Charge pairing and a small nonpolar patch in antibody recognition of a DUF424 family protein

Asp63 is the odd residue out at this site: a lone acid between Lys62 and Lys64, with Lys66 close behind. The target is an archaeal DUF424 family protein, and the sequence shown may be only one domain of it. Around this charged stretch lie Val67, Ser70 and Thr71, then Glu88, Met89 and Glu90, so a binder meets both charges and a small nonpolar patch.

Target sequence: MSSMRCEKTGETRMNFIVCAKQGPHANILVVTDADLIGKVIEEGKLQLDLTKKFYQGEEKTKDKVKVMLSTCSHLHLTGKGAVAIGVEMELVNSDKILYVNGVPHAQVIVEN

The binder is an antibody Fv with a heavy chain (HC) and a light chain (LC), each numbered sequentially from its first residue.

Starting design, HC then LC: VH: DVQLQESGPSLVKPSQTLSLTCSVTGDSVTSEEWSWIRKFPGNRLEYMGYVDESGSTEYNPSLKSRISITRDTSKNQYYLDLNSVTTEDTATYYCANLSNGYWGQGTLVTVSA VL: DIVLTQSPATLSVTPGNSVSLSCRASQSVNRLLHWYQQKSHESPRLLIKYAKTLESGIPSRFSGSGSGTDFTLSINSVETEDFGMYFCQQSLSDNKTFGGGTKLEIK

Predicted starting complex, target first:
């Protein structure tokens, strides 16, 4: 099982999977580290099931994610990279990050 | 710690291609978005373009017909080629990662006959 | 292209006084507006990201405000090391344009 761990010299990419979903009052932006898609992350009774359709979307670079986050009011961020962007942009309070087996997750309503 | 260093000629003749190298240490050239910026006499900064994590490029429209940004992942370097230069291209050229505020020291390139 | 217009072009201040520098965008850049300082013979130094987020190591006398099209960099109690050029820069578009700059100089 080596196809997902093909490490090349100078070829480490940290891309994201992004999906915008229509909520009742605003769009929901779902951002997940690309390498987590298709995994089930568990710790005790806590679970992040990243096999679900909810997390499917398009691949975006970090800068494209920042543009999209600048306009959204409801965020679902999963993974070290995705949550780090939210913290950097002051959209995520670090006290509100849920960790499941070391994987950070944040759901945020952004005030305007 | 991340360091960027520009290298290349300091003098280029009109109509030639200006070619610069940015050497990146402390991070992979494939892990971030890497840019070229230049500062003209008179302290005006001009964004030139980037190469992103996937190797895709985007350029300042005013330069698009004569600019190329490329990279070599095995050397951890990225490059600027600016074709058909004129004296108006005399500037200090910087490589940078804008999102983290990492800049090279800058290299002055003079375009003169 | 998104044009960033900085004013004033030059600002003379006595150390200890406070100043505000303006950056106006030709269209909304949301919060994707950043501030740089550049002193003579140095590379630009990132001060503030996303309109108001102070970079690590930057003194707290620097602050930023605004969103959309109108942005302000404020320096409370200017110190002698603060003199130099200040640029705003936007990252909403792929052509990540800079403003024309404000020179902060001793009065």
């Amino acid at each position: 099982m080596s196809s997902m761990r093909c490490e090349k010299t100078g070829e480490t990419r940290m891309n994201f999977i992004v999906c915008a979903k229509q909520g009742p009052h605003a769009n929901i932006l779902v951002v997940t580290d690309a390498d987590l898609i298709g995994k089930v992350i568990e710790e005790g009774k806590l679970q992040l099931d990243l096999t679900k359709k909810f997390y499917q979307g398009e691949e975006k670079t970090k800068d494209k994610v920042k543009v999209m986050l600048s306009t959204c009011s409801h965020l679902h961020l999963t993974g070290k990279g995705a949550v780090a962007i939210g913290v950097e942009m002051e959209l995520v309070n670090s006290d509100k990050i849920l960790y499941v087996n070391g994987v950070p997750h944040a759901q945020v309503i952004v005030e305007n | 710690d991340v360091q960027l260093q520009e290298s290349g000629p300091s003098l280029v003749k009109p109509s030639q291609t200006l070619s610069l190298t940015c050497s990146v240490t402390g991070d992979s050239v494939t892990s971030e978005e890497w840019s070229w910026i230049r500062k003209f006499p008179g302290n005006r900064l001009e964004y030139m373009g980037y190469v992103d994590e996937s190797g895709s490029t985007e350029y300042n429209p005013s330069l698009k017909s004569r600019i190329s940004i490329t990279r070599d992942t095995s050397k951890n370097q990225y490059y600027l080629d600016l074709n058909s230069v004129t004296t108006e291209d005399t500037a200090t050229y910087y490589c940078a990662n804008l999102s983290n505020g990492y800049w090279g020291q800058g290299t002055l390139v003079t375009v003169s006959a | 292209d998104i044009v960033l217009t900085q004013s004033p072009a030059t600002l003379s201040v006595t150390p200890g006084n406070s100043v505000s520098l303006s950056c106006r965008a030709s269209q909304s850049v949301n919060r994707l507006l950043h501030w740089y300082q550049q002193k003579s013979h140095e590379s630009p130094r990132l001060l503030i990201k996303y309109a108001k987020t102070l970079e690590s190591g930057i003194p707290s006398r620097f602050s930023g405000s605004g969103s959309g099209t109108d942005f302000t960099l404020s320096i409370n109690s200017v110190e002698t090391e603060d003199f130099g050029m200040y640029f705003c820069q936007q990252s909403l578009s792929d052509n990540k344009t800079f403003g024309g700059g404000t020179k902060l100089e001793i009065k």

In this design HC Glu32 salt-bridges with target Lys62, LC Lys96 with Asp63, LC Asp94 with Lys64 and LC Lys49 with Glu88. LC Leu32 rests on Val67 and Ser70, while LC Tyr50 hydrogen-bonds to Lys66 and Glu88. All structures and binding outcomes here are computed from modelled interfaces, not measured. Each mutant is compared with the running best, which at first is the starting design.

1. The first mutant carries HC S54G, in CDR-H2. Its predicted affinity is essentially unchanged, and the starting design remains the running best. Ser54 has no steady contact with the target, and Gly54 only grazes Thr12. With so little contact on either side of the mutation, a flat result is unsurprising.

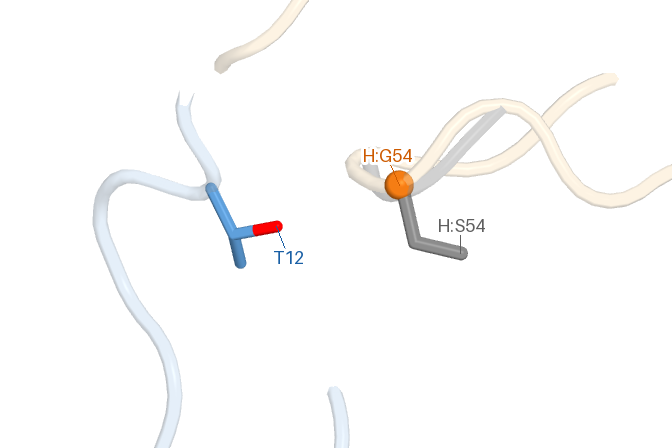
HC S54G near target Thr12, with the old side chain in gray, the new one in orange and the target residue in blue. In every panel, a dashed line is a polar contact in that particular model; the description keeps to bonds found in a majority of the models.

2. The next mutant combines HC T30Y/LC L32Q/LC T53H. It ranks far worse in silico and is dropped; the model gives no trustworthy placement of the complex. In the running best, LC Leu32 covers Val67 and Ser70, LC Thr53 hydrogen-bonds to Glu90, and HC Thr30 has no steady contact. Polar Gln32 probably suits Val67 less well than leucine, but the three mutations cannot be separated.

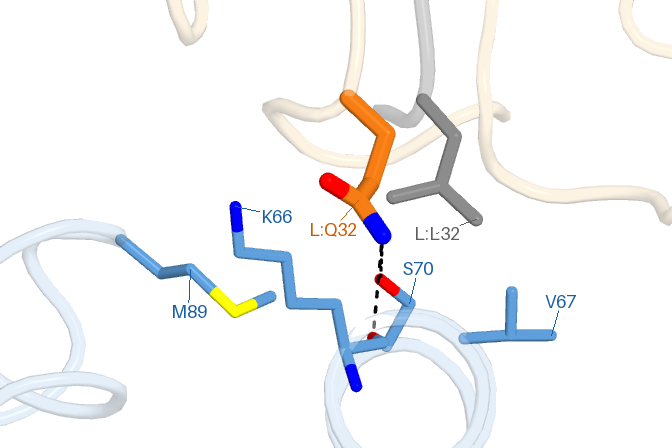
LC L32Q with target Lys66, Val67, Ser70 and Met89.

3. HC T30P/E32R changes two CDR-H1 positions. The modelled interaction becomes far weaker, without a reliable pose, and the running best stands. Glu32 salt-bridges with target Lys62, whereas Thr30 touches nothing steadily. An arginine at position 32 would likely set positive charge against positive charge, although the proline may contribute to the loss.

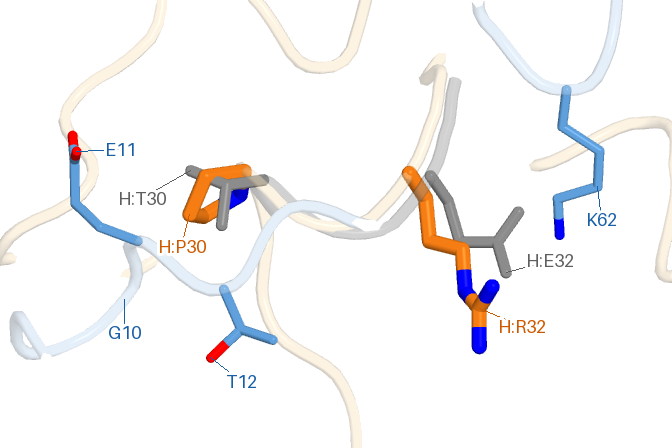
HC T30P/E32R with target Gly10, Glu11, Thr12 and Lys62.

4. LC T53K is a single mutation in CDR-L2. Predicted affinity rises, and this mutant becomes the running best. Thr53 hydrogen-bonds to target Glu90 and lies against it; Lys53 keeps the contact with Glu90 but hydrogen-bonds to the backbone of Glu88. Nearby, LC Tyr50 loses its packing against Lys66, and LC Lys49 comes close to that like-charged residue. The gain plausibly reflects a positive charge placed beside two glutamates.

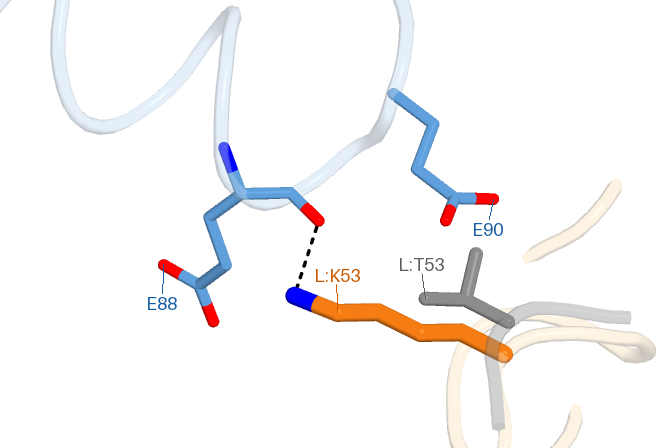
LC T53K with target Glu88 and Glu90.

5. HC S99A/LC K96H alters both third CDRs. The mutant underperforms the running best by a wide margin, with no dependable pose, and is not carried forward. HC Ser99 hydrogen-bonds to target Lys66, and LC Lys96 salt-bridges with Asp63. Alanine lacks the hydroxyl, and histidine is a less dependable positive charge than lysine, so either change could hurt; the pair does not show which matters more.

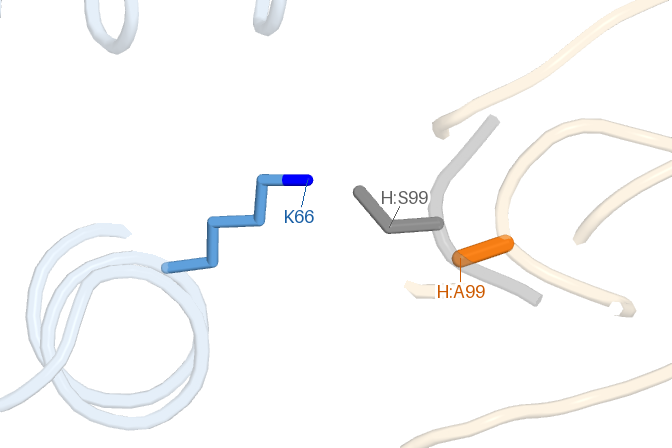
HC S99A with target Lys66.

6. LC L92F enlarges a nonpolar side chain in CDR-L3. The modelled interaction is about as strong as before, so the running best is kept. Leu92 makes only slight contact with target Val67 and Ser70, while Phe92 settles more firmly against Val67. LC Asn30 also gains a hydrogen bond to the backbone of Ser70. These added contacts bring no clear predicted benefit, perhaps because one nonpolar group simply replaces another.

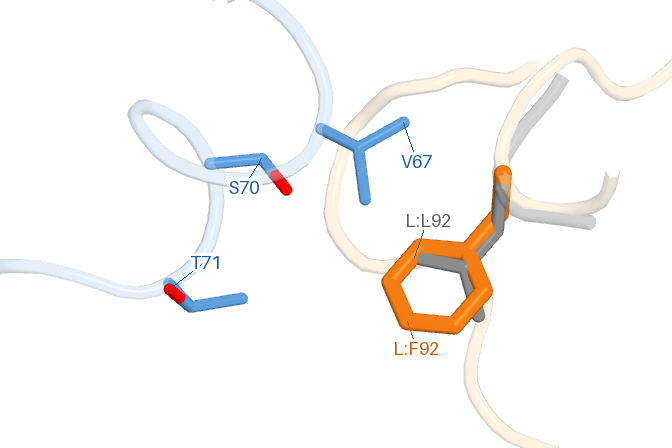
LC L92F with target Val67, Ser70 and Thr71.

7. LC K49Y replaces a framework lysine at the edge of the interface. The mutant ranks far worse, its pose is unreliable, and the running best is retained. Lys49 salt-bridges with target Glu88 in the starting design, and in the running best it also sits near like-charged Lys66. Tyrosine carries no positive charge to offer Glu88, which probably outweighs any relief near Lys66.

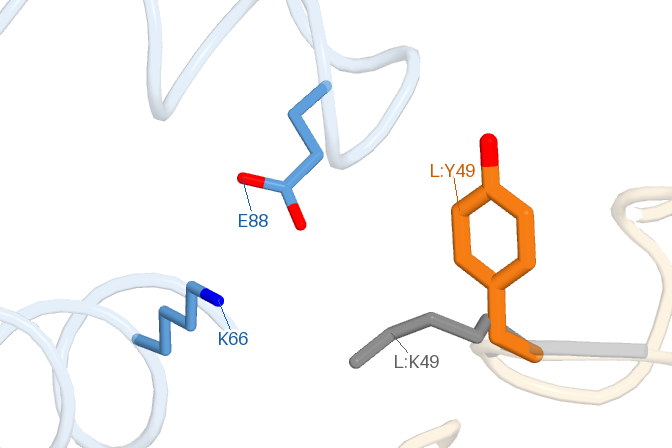
LC K49Y with target Lys66 and Glu88.

8. LC D94Y is another single mutation, in CDR-L3. Predicted affinity falls steeply, again without a believable pose, and the mutant is set aside. Asp94 salt-bridges with target Lys64, even though it lies close to like-charged Asp63. Tyrosine is bulkier and uncharged, so the likely cost is the loss of a partner for Lys64.

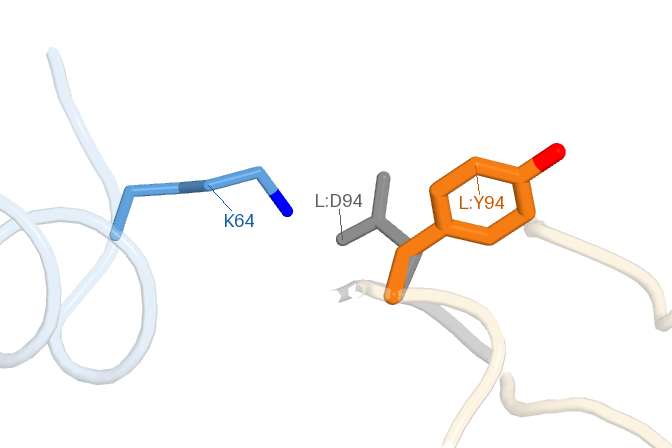
LC D94Y with target Lys64.

9. HC S54L/LC A51G/LC L92F joins two CDR-H2 and CDR-L2 mutations to the phenylalanine seen earlier. This mutant outperforms the running best in silico and replaces it. HC Leu54 now lies against target Thr61, where Ser54 made no steady contact, and neighboring HC Glu53 gains a hydrogen bond to the backbone of Lys62. LC Phe92 rests on Val67, LC Asn30 gains a hydrogen bond to the backbone of Ser70, and LC Asp94 is no longer so close to Asp63. LC position 51 is contact-free throughout. Since L92F alone is neutral, the larger nonpolar Leu54 may help, but its effect is not isolated from that of A51G.

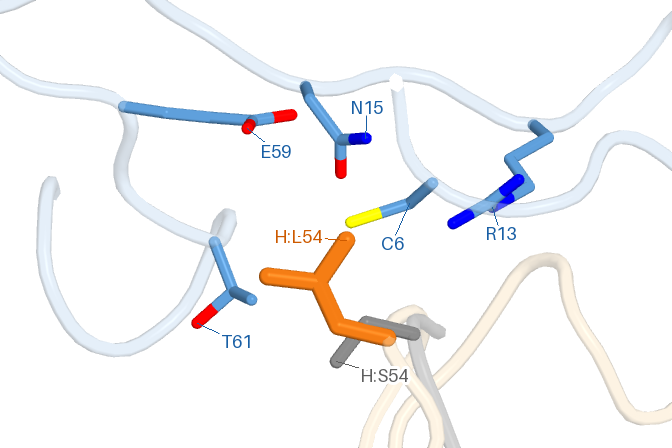
HC S54L with target Cys6, Arg13, Asn15, Glu59 and Thr61.

10. HC T30I tests a nonpolar residue in CDR-H1. It ranks level with the running best, which does not change. Thr30 makes no steady contact, and Ile30 merely brushes target Thr12. Elsewhere, LC Asp94 returns to the neighborhood of like-charged Asp63. The new side chain probably reaches too little of the target to matter.

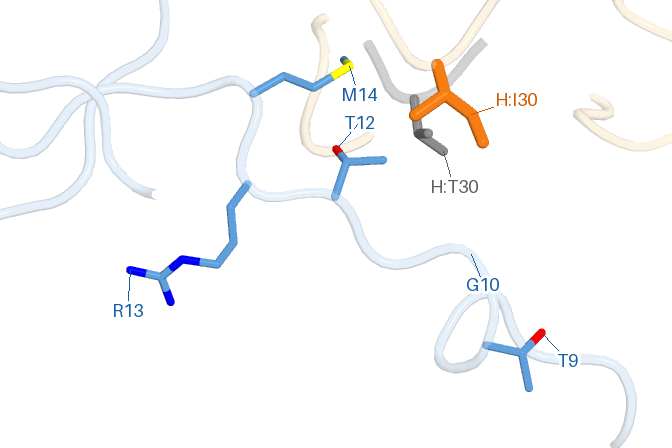
HC T30I with target Thr9, Gly10, Thr12, Arg13 and Met14.

11. LC L32V/Y50S/F92L trims three light-chain side chains. The modelled interaction weakens drastically, no pose can be trusted, and the running best stays. Leu32 covers target Val67 and Ser70, Tyr50 hydrogen-bonds to Lys66 and Glu88 while resting on Glu88 and Met89, and Phe92 lies on Val67. The joint loss of side-chain size is a likely cause. Leucine and phenylalanine rank alike at position 92 in an earlier background, so suspicion falls more on positions 32 and 50, without proof.

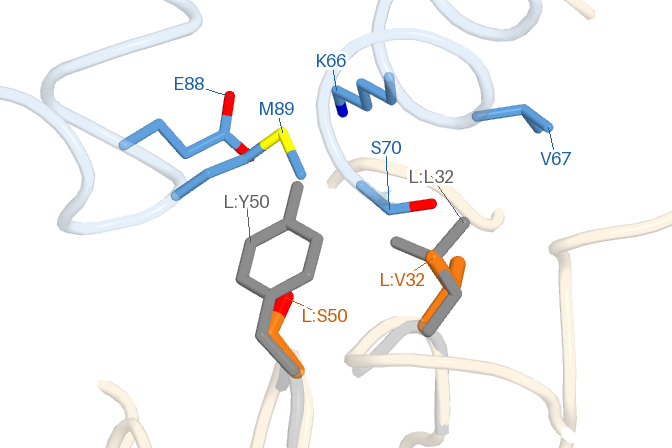
LC L32V/Y50S with target Lys66, Val67, Ser70, Glu88 and Met89.

12. HC S99R/LC K52R adds one arginine and exchanges a lysine for another. The mutant ranks far worse than the running best and is not adopted. The binder takes a different pose, in which HC Arg99 salt-bridges with target Glu88 but also lies near like-charged Lys62. Ser99's hydrogen bond to Lys66 is gone, and LC Arg52 loses the slight contact that Lys52 has with Glu90. Arginine's bulk may prevent the original fit; the new salt bridge evidently does not compensate.

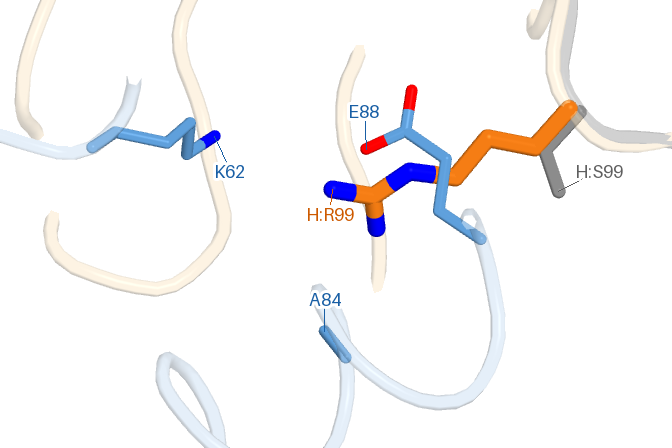
HC S99R with target Lys62, Ala84 and Glu88.

13. HC Y50D/LC R31N/LC L32V touches both chains. Predicted affinity drops sharply, the pose is not credible, and the running best remains in place. HC Tyr50 hydrogen-bonds to target Lys64, LC Arg31 to the backbone of Met89, and LC Leu32 sits on Val67 and Ser70. Aspartate might seem attractive opposite Lys64, but it is much smaller than tyrosine and may not fill the same space. The combination leaves each mutation's share unknown.

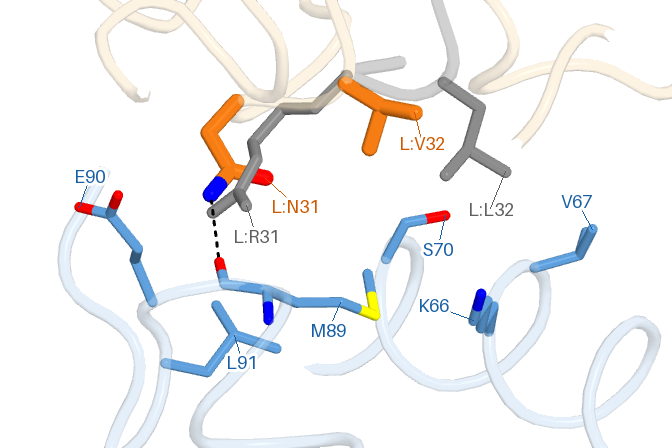
LC R31N/L32V with target Lys66, Val67, Ser70, Met89, Glu90 and Leu91.

14. LC N30R/R31I rewrites two adjacent CDR-L1 residues. The modelled interaction gets stronger, and the mutant becomes the running best. Asn30 hydrogen-bonds to target Ser70, including its backbone; Arg30 instead lies across Ser70 and Thr71. Arg31 gives up a hydrogen bond to the backbone of Met89, and Ile31 rests against that residue. A nonpolar side chain plausibly suits Met89, though the two mutations share the credit.

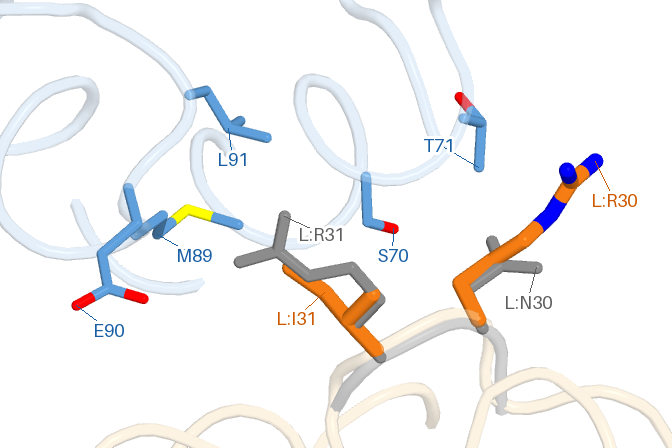
LC N30R/R31I with target Ser70, Thr71, Met89, Glu90 and Leu91.

15. HC E53D/LC Y50F makes two conservative-looking mutations. The mutant nevertheless ranks worse, and the running best is unchanged. The pose shifts: HC Asp53 salt-bridges with target Arg13 in place of Glu53's contacts with Thr61 and the Lys62 backbone, and HC Ser31 gains contacts with Asn15 and Lys62. LC Phe50 still covers Lys66, Glu88 and Met89 but loses both tyrosine hydrogen bonds, and LC Lys96 loses its salt bridge with Asp63. The missing hydroxyl is one plausible cost, not separable from E53D.

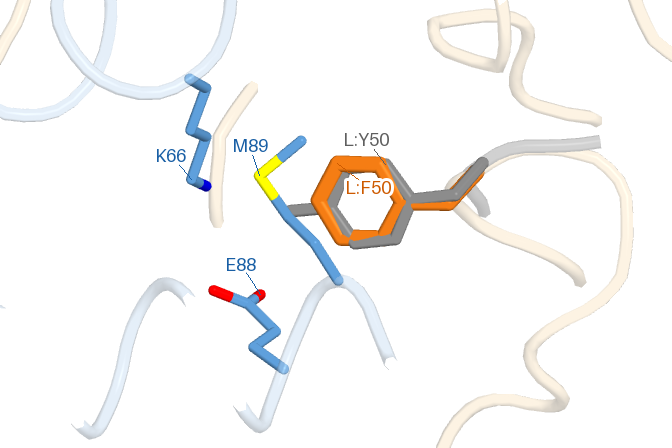
LC Y50F with target Lys66, Glu88 and Met89.

16. LC L32F/S91Y introduces two aromatic residues. Predicted affinity falls far below that of the running best, which is kept. Phe32 touches more of the target than Leu32 does, reaching Lys66 and Met89 as well as Val67 and Ser70, while Tyr91 loses Ser91's faint contact with Val67. HC Glu33 and LC Ile31 lose their packing against Asp63 and Met89, respectively. Added bulk may disturb these neighbors, but the contacts do not fully explain so large a drop.

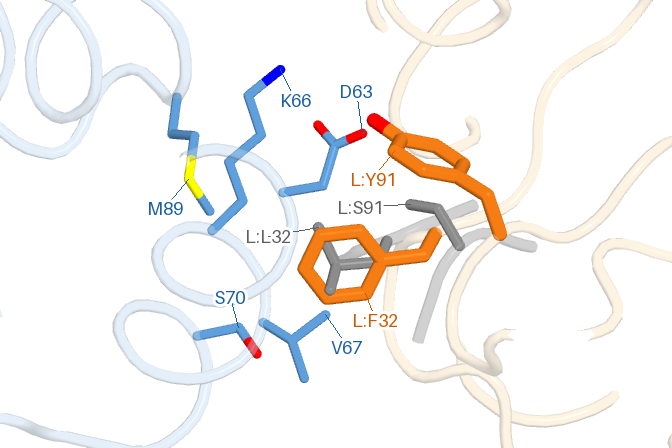
LC L32F/S91Y with target Asp63, Lys66, Val67, Ser70 and Met89.

The best design overall is therefore the LC N30R/R31I mutant, which also carries LC T53K, HC S54L, LC A51G and LC L92F. It ranks far better than the starting design in silico; whether it binds in reality is unknown.

Best design, HC then LC: VH: DVQLQESGPSLVKPSQTLSLTCSVTGDSVTSEEWSWIRKFPGNRLEYMGYVDELGSTEYNPSLKSRISITRDTSKNQYYLDLNSVTTEDTATYYCANLSNGYWGQGTLVTVSA VL: DIVLTQSPATLSVTPGNSVSLSCRASQSVRILLHWYQQKSHESPRLLIKYGKKLESGIPSRFSGSGSGTDFTLSINSVETEDFGMYFCQQSFSDNKTFGGGTKLEIK

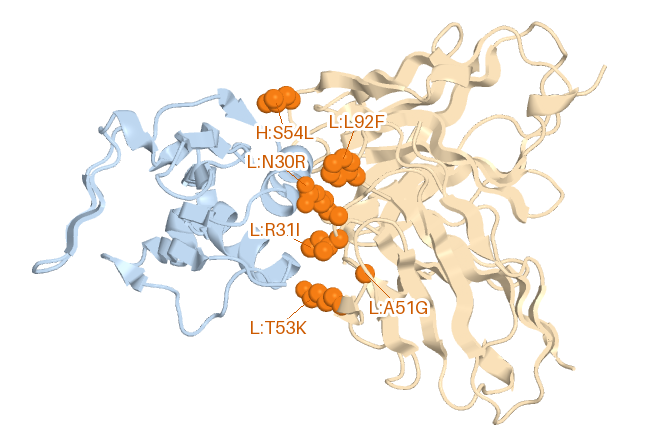
The whole final complex, with the target in pale blue, the binder in pale orange and the side chains that differ from the start as orange spheres.

Taken together, the predictions favor a binder that answers this target's charges one by one. The clearest evidence comes from single mutations: LC position 49 needs a positive side chain near Glu88, LC position 94 a negative one for Lys64, and LC position 53 gains from lysine beside Glu88 and Glu90. HC Glu32 opposite Lys62 and LC Lys96 opposite Asp63 fit the same pattern, though their replacements are tested only in combinations.

Between the charges, the site favors close-fitting side chains. Leucine is the safest choice at LC position 32, since glutamine, valine and phenylalanine all appear in much weaker mutants, never alone. Tyrosine is likewise preferred at LC position 50, where both size and hydroxyl may count, and at HC position 50 near Lys64. Small, polar Ser99 in the HC is best left alone, as both alanine and arginine accompany large losses. Arg30 with Ile31 in the LC is favored as a pair, and HC Leu54 is promising but unisolated.

Other positions are more forgiving. LC position 92 accepts leucine or phenylalanine, and HC position 30 tolerates isoleucine with little effect. What to avoid is removing a charge that has a partner, placing like charges together, or adding bulk where the fit is already close: a new contact, or even a new salt bridge, does not guarantee stronger predicted binding.